# Side-chain substitutions in a minibinder against ribosome hibernation promoting factor

The target was ribosome hibernation promoting factor from Chloroflexota, a member of a family that helps keep bacterial ribosomes inactive.

Target sequence: MEVSISARNMEVTPRLREYVESKVGKLDRYLSSIDDARVDLRVEQTRSAEHRQVAQLTVRSGGTILRAEVRTGDMFASIDAVLDKTYRQIERFKGKRRDRRQAAGEERPAEEPEDEAMGEIVRVKRFEVRPMSPAEAVEQMELLGHLFFVFVNSEEGAVNVVYKRHDGNYGLLAPEYA

Starting minibinder, 73 residues: SEYGRIDELAAQGRNEEAAAIVRSMIARTDDPYVRAELEYMLQKIENPDLTAAQKAQLGEEYNRRVEEIWAQQ

Modelled complex:
Amino acid sequence: MEVSISARNMEVTPRLREYVESKVGKLDRYLSSIDDARVDLRVEQTRSAEHRQVAQLTVRSGGTILRAEVRTGDMFASIDAVLDKTYRQIERFKGKRRDRRQAAGEERPAEEPEDEAMGEIVRVKRFEVRPMSPAEAVEQMELLGHLFFVFVNSEEGAVNVVYKRHDGNYGLLAPEYA
Amino acid sequence: SEYGRIDELAAQGRNEEAAAIVRSMIARTDDPYVRAELEYMLQKIENPDLTAAQKAQLGEEYNRRVEEIWAQQ
């Protein structure tokens, strides 16, 4: 398992690096299929002092991405809390795999929602996409009452997605192969 | 690492030994971020009975100091 650290608007001291590597490095003892873990640390000025120290943890395992984020007034506390959330997400991920294997006849247990709770893929839908401009795709999205719309961008010849932002404007996703 | 040894000593209640290591590191560092962090660690090691409010105050003072160092760059 590879652990990477990135930081914005802050310095990563040797102690902080050692803390992250030690704590996050233990995740593979809990889920051995983890390929890598990325820790994003940042200081944000847009909130009260008690929420400015932000830790985000992204774990990739077998094509699944688990992500959690915590904001506190202390970066070490944020790292501890984001790890706790990640352990809970791993538990839910493991439990859902067991539930699918037992799906015949099992009743659904009552469950409290958590932040960053992961769902699972329950349906594969195949459909045709048509060439059009991004502006046309926005019109189709609005006509169909969808929050996003998948199309072939006629200007690029590639699959794009338009989506509706919370501010009422639109976004365009233009994926590229890695 | 020295940080690992500090944590072990503090976990065993050997705070004066942990503080001695931290003070030695403070004397050796030229990095203002590392110095600020070590001084914050030392305050906690030397004052193990702080209330939650007192710990929060130390943390706020540490964060302000780090922000000041950051702003000077």

The site combined a target loop (N9 to T13), the beginning of the following helix (P14, R15, E18), and neighbouring strands and loops around G73. Binder helices 1 and 3 met the target helix, while helix 4 lay against target N9, M10 and G73. All structures and outcomes were computed, with each design judged at its predicted interface; none was measured. Each mutant was compared with its parent sequence, the best design up to that point.

## 1. A56→K/E67→Q

Both positions lay in binder helix 4, where A56 had no stable contact and E67 grazed target Q45 and R52. Predicted binding was stronger, and the mutant became the parent sequence. K56 formed a salt bridge with target E50, while Q67 lightly touched target N9, V43 and Q45. The new charge pair was a plausible cause, although neither substitution was tested alone.

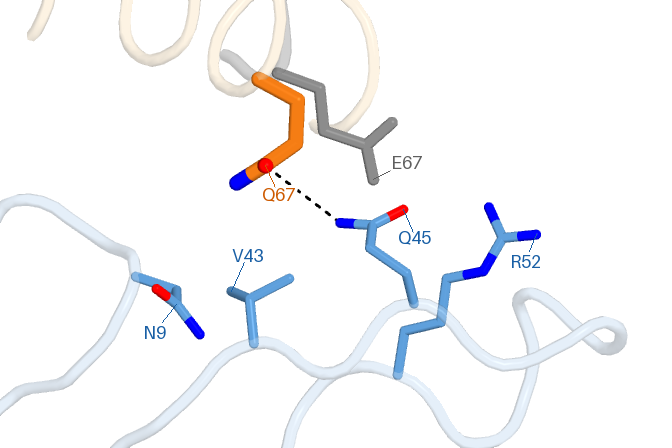
E67→Q near target N9, V43, Q45 and R52, with the old side chain gray, the new one orange and target residues blue. Here and below, any dashes link polar atoms that lie close in one sampled model; only those that persist from model to model count as bonds in the text.

## 2. Y33→Q/A52→P/E60→L/W70→F

Y33 in helix 3 rested on target E11. In helix 4, W70 lay against target N9 and M10, while A52 and E60 had no lasting contacts. The mutant was predicted to bind more tightly, and all four substitutions were kept.

L60 now packed against target A49, E50 and G73, Q33 met target E11 and T13, and F70 retained the tryptophan's partners. P52 stayed off the interface. Elsewhere, binder E37 gained target F76, binder V34 lost target P14, and binder D31 approached the like-charged target E11. Replacing an acid with leucine beside target E50 may have added nonpolar contact while easing repulsion, but its share of the gain was unknown.

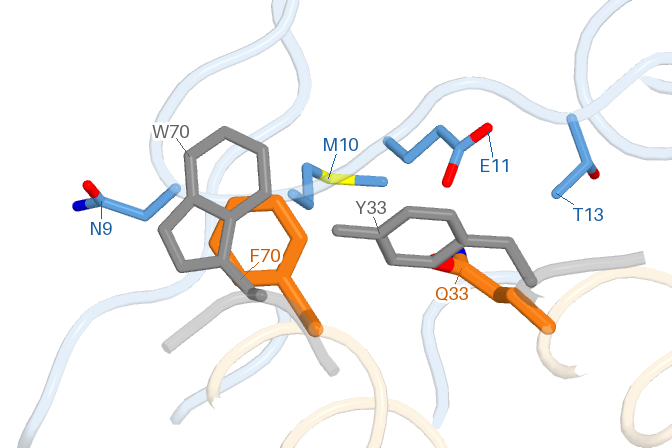
W70→F and Y33→Q beside target N9, M10, E11 and T13.

## 3. I26→L/D30→T/Q33→P

Neither I26 in helix 2 nor D30 in the following loop engaged the target steadily, whereas Q33 lay against target E11 and T13. Predicted binding strengthened, making this the new parent sequence.

L26 and T30 remained off the interface, and P33 only brushed the glutamine's former partners. Binder Y3 and E37 lost their packing against target E18 and F76, respectively, and binder Y40 lost a hydrogen bond to target D74. The contacts therefore did not explain the gain. Proline near the start of helix 3 might have steadied the backbone.

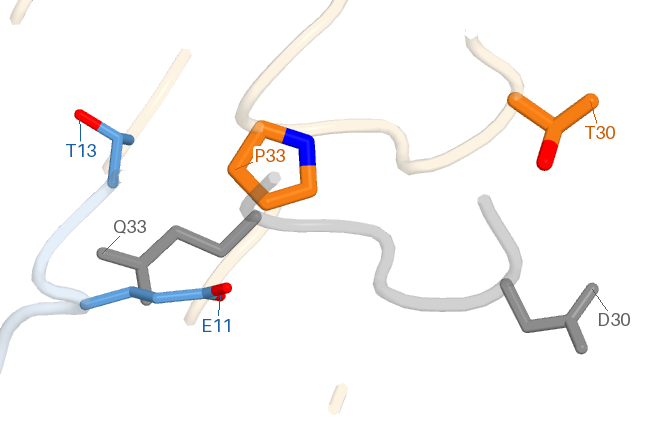
Q33→P and D30→T, shown with target E11 and T13.

## 4. S1→R/L60→M

The binder's N-terminal S1 formed a hydrogen bond with target E18, and L60 packed against target A49. Predicted binding was far weaker, and the parent sequence was retained. The mutant could not be placed reliably on the target. Losing either the small polar serine or the branched leucine could have been responsible.

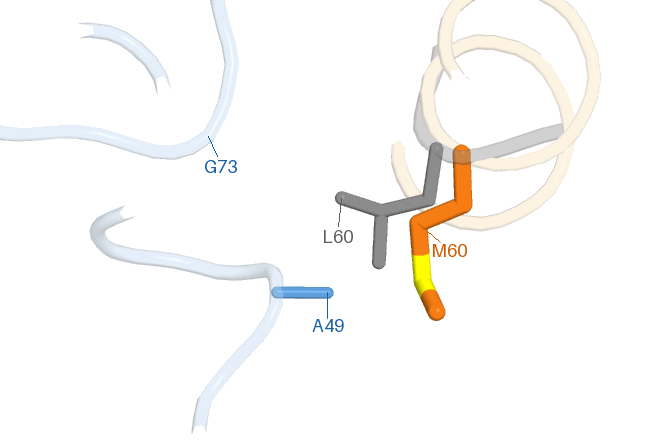
L60→M overlaid on the parent's pose, near target A49 and G73.

## 5. P33→F/M41→Q

In helix 3, P33 skimmed target E11 and T13, and M41 lay against target R15. The mutant was predicted to bind more weakly and was set aside. F33 packed against target E11, Q41 still met target R15, and binder D31 no longer sat close to target E11. These contacts offered no clear explanation, though proline's rigidity or methionine's nonpolar surface may have been missed.

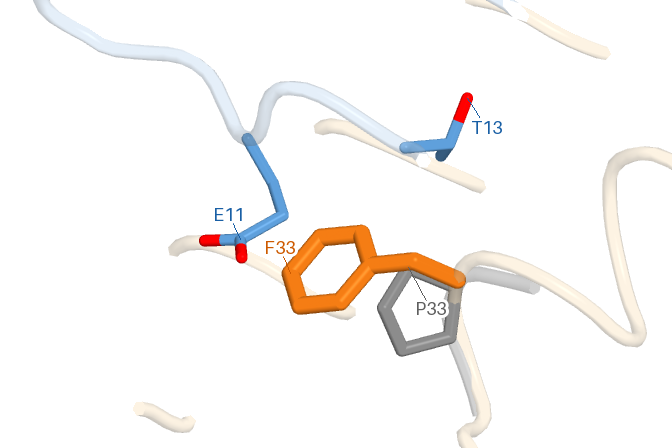
P33→F beside target E11 and T13.

## 6. S1→M/Y40→E/F70→R

S1 bonded to target E18, Y40 in helix 3 grazed target D74, and F70 covered target N9, M10 and E11. This combination was rejected, with much weaker predicted binding. No dependable binding geometry emerged. Possible costs included removing an aromatic ring from the target loop and bringing an acid near target D74.

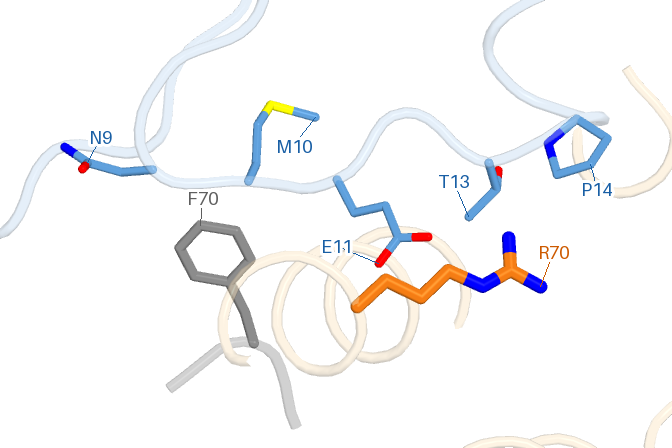
F70→R superimposed on the parent's pose, with target N9, M10, E11, T13 and P14.

## 7. D7→T/E37→A

D7 in helix 1 made only glancing contact with target R15. E37 in helix 3 hydrogen-bonded to target T13 and packed against both T13 and R15. Predicted binding weakened sharply, so the parent sequence stood. The modelled arrangement was uncertain, but alanine could not have supplied the side-chain hydrogen bond, and removing both acids probably reduced attraction to the target arginine.

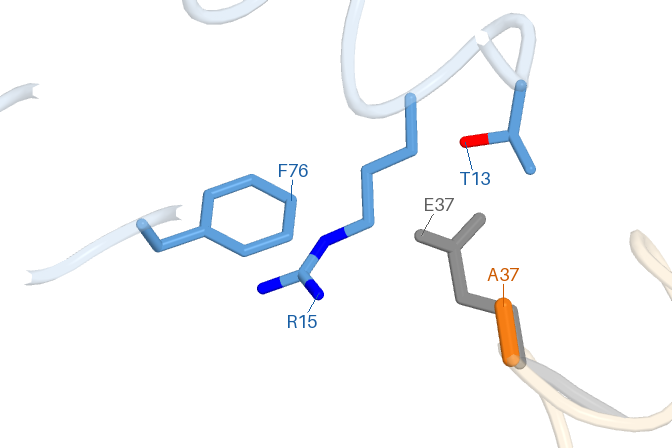
E37→A placed on the parent's pose, near target T13, R15 and F76.

## 8. S1→R/Q67→E/Q73→R

S1 bonded to target E18. Q67 hydrogen-bonded to the backbone of target N9 and rested on target V43, while the C-terminal Q73 brushed target E11. The mutant was predicted to bind far more weakly and was discarded.

The loss came despite a new salt bridge from R73 to target E11 and added packing of binder Y3 against target E18. R1 had a backbone hydrogen bond with target E18. E67 still touched target V43 but lost the bond to N9, plausibly because glutamate lacks glutamine's amide donor. S1→R, shared with mutant 4, was also a suspect.

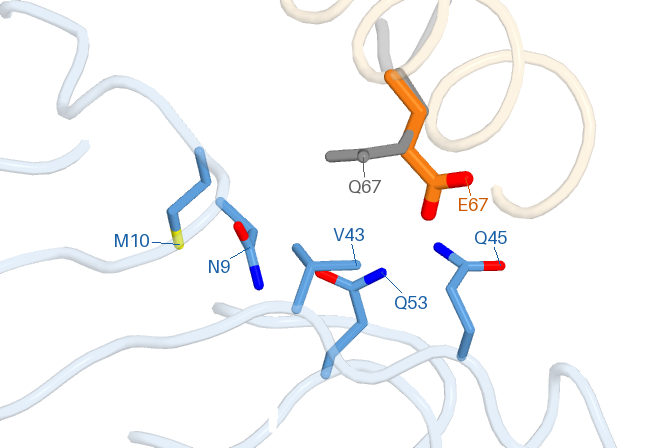
Q67→E among target N9, M10, V43, Q45 and Q53.

## 9. G4→E/Y40→F/K56→E/F70→E

G4 in helix 1 lightly touched target E18, as Y40 did target D74. K56 paired with target E50, and F70 covered target N9 to E11. Predicted binding was much weaker, and nothing was carried forward. No trustworthy complex was obtained. Each new glutamate replaced a residue near a target glutamate, making repulsion a likely contributor.

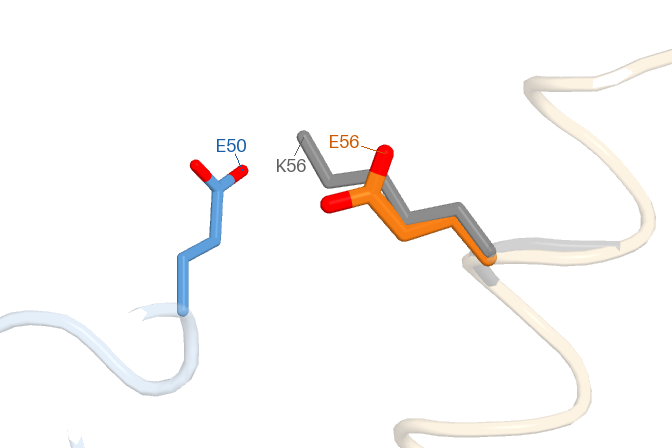
K56→E overlaid on the parent's pose beside target E50.

## 10. Y3→L/E37→R

Y3 in helix 1 lay across target P14 and R15, while E37 engaged target T13 and R15. The mutant was dropped after being predicted to bind much more weakly. Its position on the target was unresolved. The new arginine may have repelled target R15, and leucine lacked tyrosine's flat packing face.

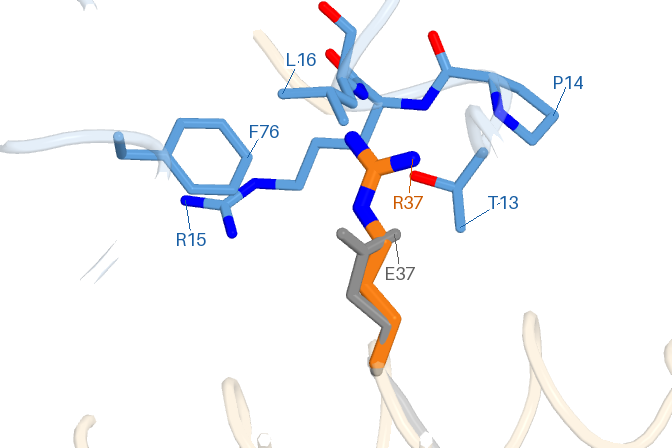
E37→R set on the parent's pose, with target T13, P14, R15, L16 and F76.

## 11. P33→Y/F70→A

P33 grazed target E11 and T13, and F70 packed along target N9 to E11. Far weaker predicted binding left the parent sequence in place. Without a reliable complex, the cause could only be inferred: alanine removed most of the packing surface at position 70, while tyrosine gave up proline's backbone constraint.

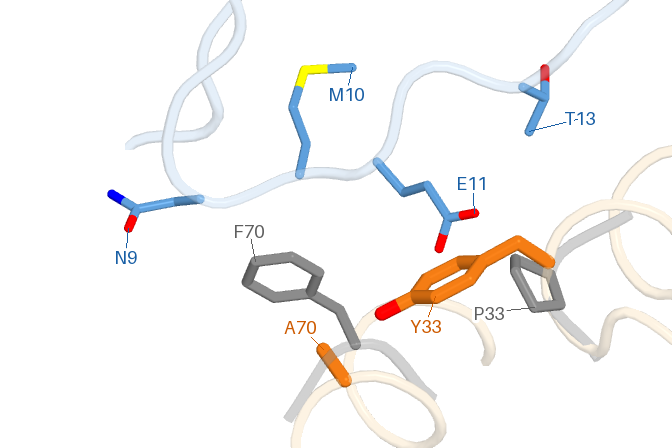
F70→A and P33→Y superimposed on the parent's pose, with target N9, M10, E11 and T13.

## 12. G4→K/T29→E/N63→Q/R64→E

N63 in helix 4 packed against target Q53 and hydrogen-bonded to the backbone of target G73. G4 skimmed target E18, while loop residue T29 and helix 4 residue R64 had no persistent contacts. Predicted binding was weaker, and the mutant was not kept.

Q63 bonded to target Q53 instead of G73, and K4 only brushed target E18 and S22. Binder L60 lost target A49, binder V34 gained target T13, and both new glutamates stayed off the interface. The longer amide at position 63 may have shifted helix 4.

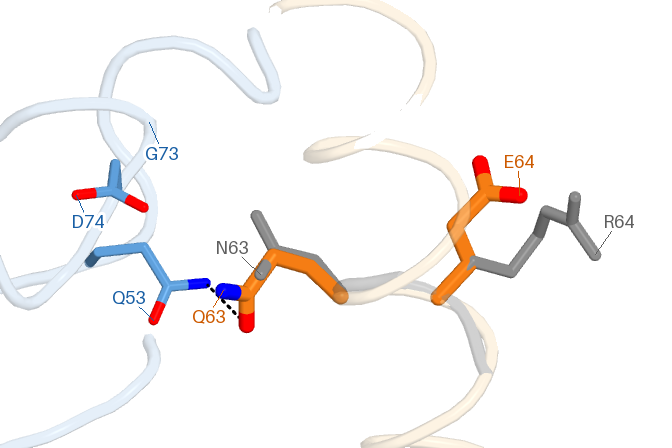
N63→Q and R64→E near target Q53, G73 and D74, with the parent laid onto the mutant's pose.

## 13. E37→Y/F70→L

E37 contacted target T13 and R15, and F70 lay on target N9 to E11. The mutant was predicted to bind far more weakly and was rejected. No clear bound arrangement was found. Tyrosine may have been a poor replacement for the carboxylate, or leucine for the aromatic ring.

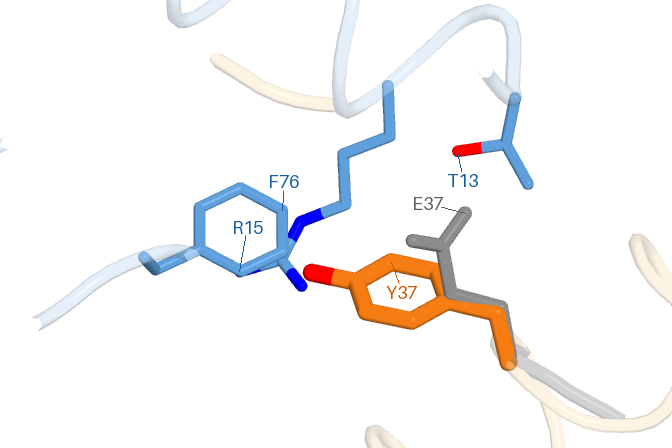
E37→Y overlaid on the parent's pose, near target T13, R15 and F76.

## 14. Y3→F/Q67→S

Y3 rested on target P14 and R15, while Q67 reached target V43 and the N9 backbone. Predicted binding became much weaker, and the parent sequence was unchanged. The mutant's placement was uncertain. Serine was probably too short to reproduce glutamine's contacts, though the lost tyrosine hydroxyl could also have mattered.

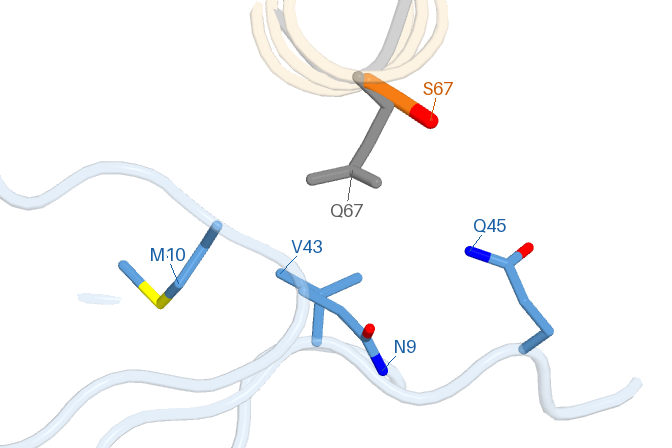
Q67→S placed on the parent's pose, with target N9, M10, V43 and Q45.

## 15. Y3→E/E37→D/M41→W/L60→Y

Y3, E37 and M41 all packed around target R15, and L60 touched target A49. With far weaker predicted binding, this mutant was discarded. Its contacts could not be assigned reliably. A lost ring, a shorter acid and two bulkier side chains may together have spoiled the fit.

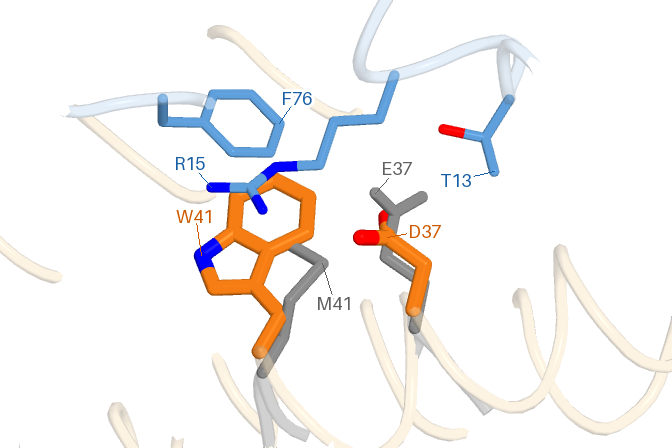
E37→D and M41→W set on the parent's pose, near target T13, R15 and F76.

## 16. Y3→K/P33→Y/K56→H

Y3 lay against target P14 and R15, P33 brushed target E11 and T13, and K56 formed the salt bridge to target E50. The mutant was predicted to bind much more weakly and was not adopted. No convincing complex resulted. K3 may have repelled target R15, and histidine, largely neutral, would be a poorer partner for target E50.

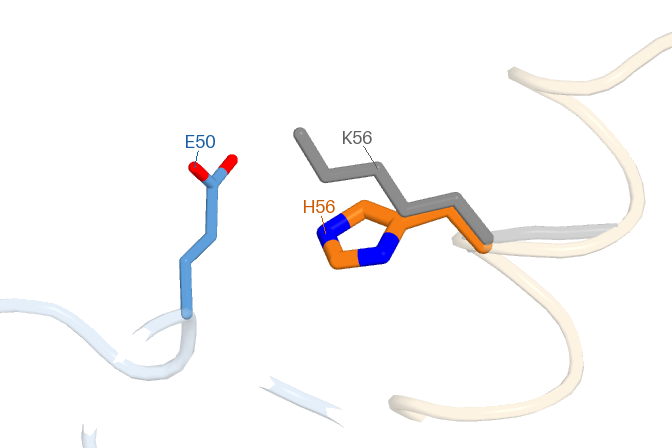
K56→H superimposed on the parent's pose beside target E50.

## The resulting design and the target's preferences

Mutant 3 was the best design, with far stronger predicted binding than the starting minibinder. Relative to the start, it carried I26→L/D30→T/Y33→P/A52→P/A56→K/E60→L/E67→Q/W70→F.

Final sequence: SEYGRIDELAAQGRNEEAAAIVRSMLARTTDPPVRAELEYMLQKIENPDLTPAQKKQLGLEYNRRVQEIFAQQ

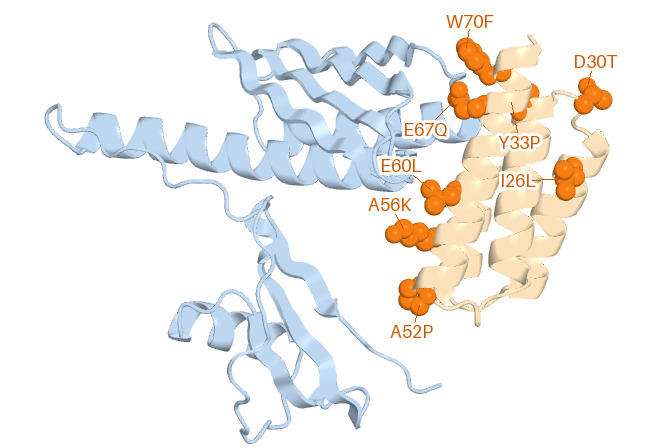
The final complex, with the target pale blue, the binder pale orange and side chains that differ from the start as orange spheres.

Because substitutions always came in groups, preferences at single positions remained inferences. Around target T13 to E18, the predictions favored a binder with glutamate at 37 to bond to target T13, tyrosine at 3 and methionine at 41 to pack around target R15, and serine at 1 beside target E18. Proline at 33 was favored despite making little contact.

Along helix 4, they favored lysine at 56 opposite target E50, leucine at 60 against target A49, and phenylalanine at 70 over target N9 to E11. Asparagine at 63 and glutamine at 67 supplied amides of suitable length to reach the backbones of target G73 and N9, respectively.

The predictions disfavored combinations that replaced binder S1, Y3 or E37, removed the ring at 70, altered either amide, or introduced like charges opposite target R15 or E50. An extra salt bridge at the binder's C-terminus did not rescue one such combination.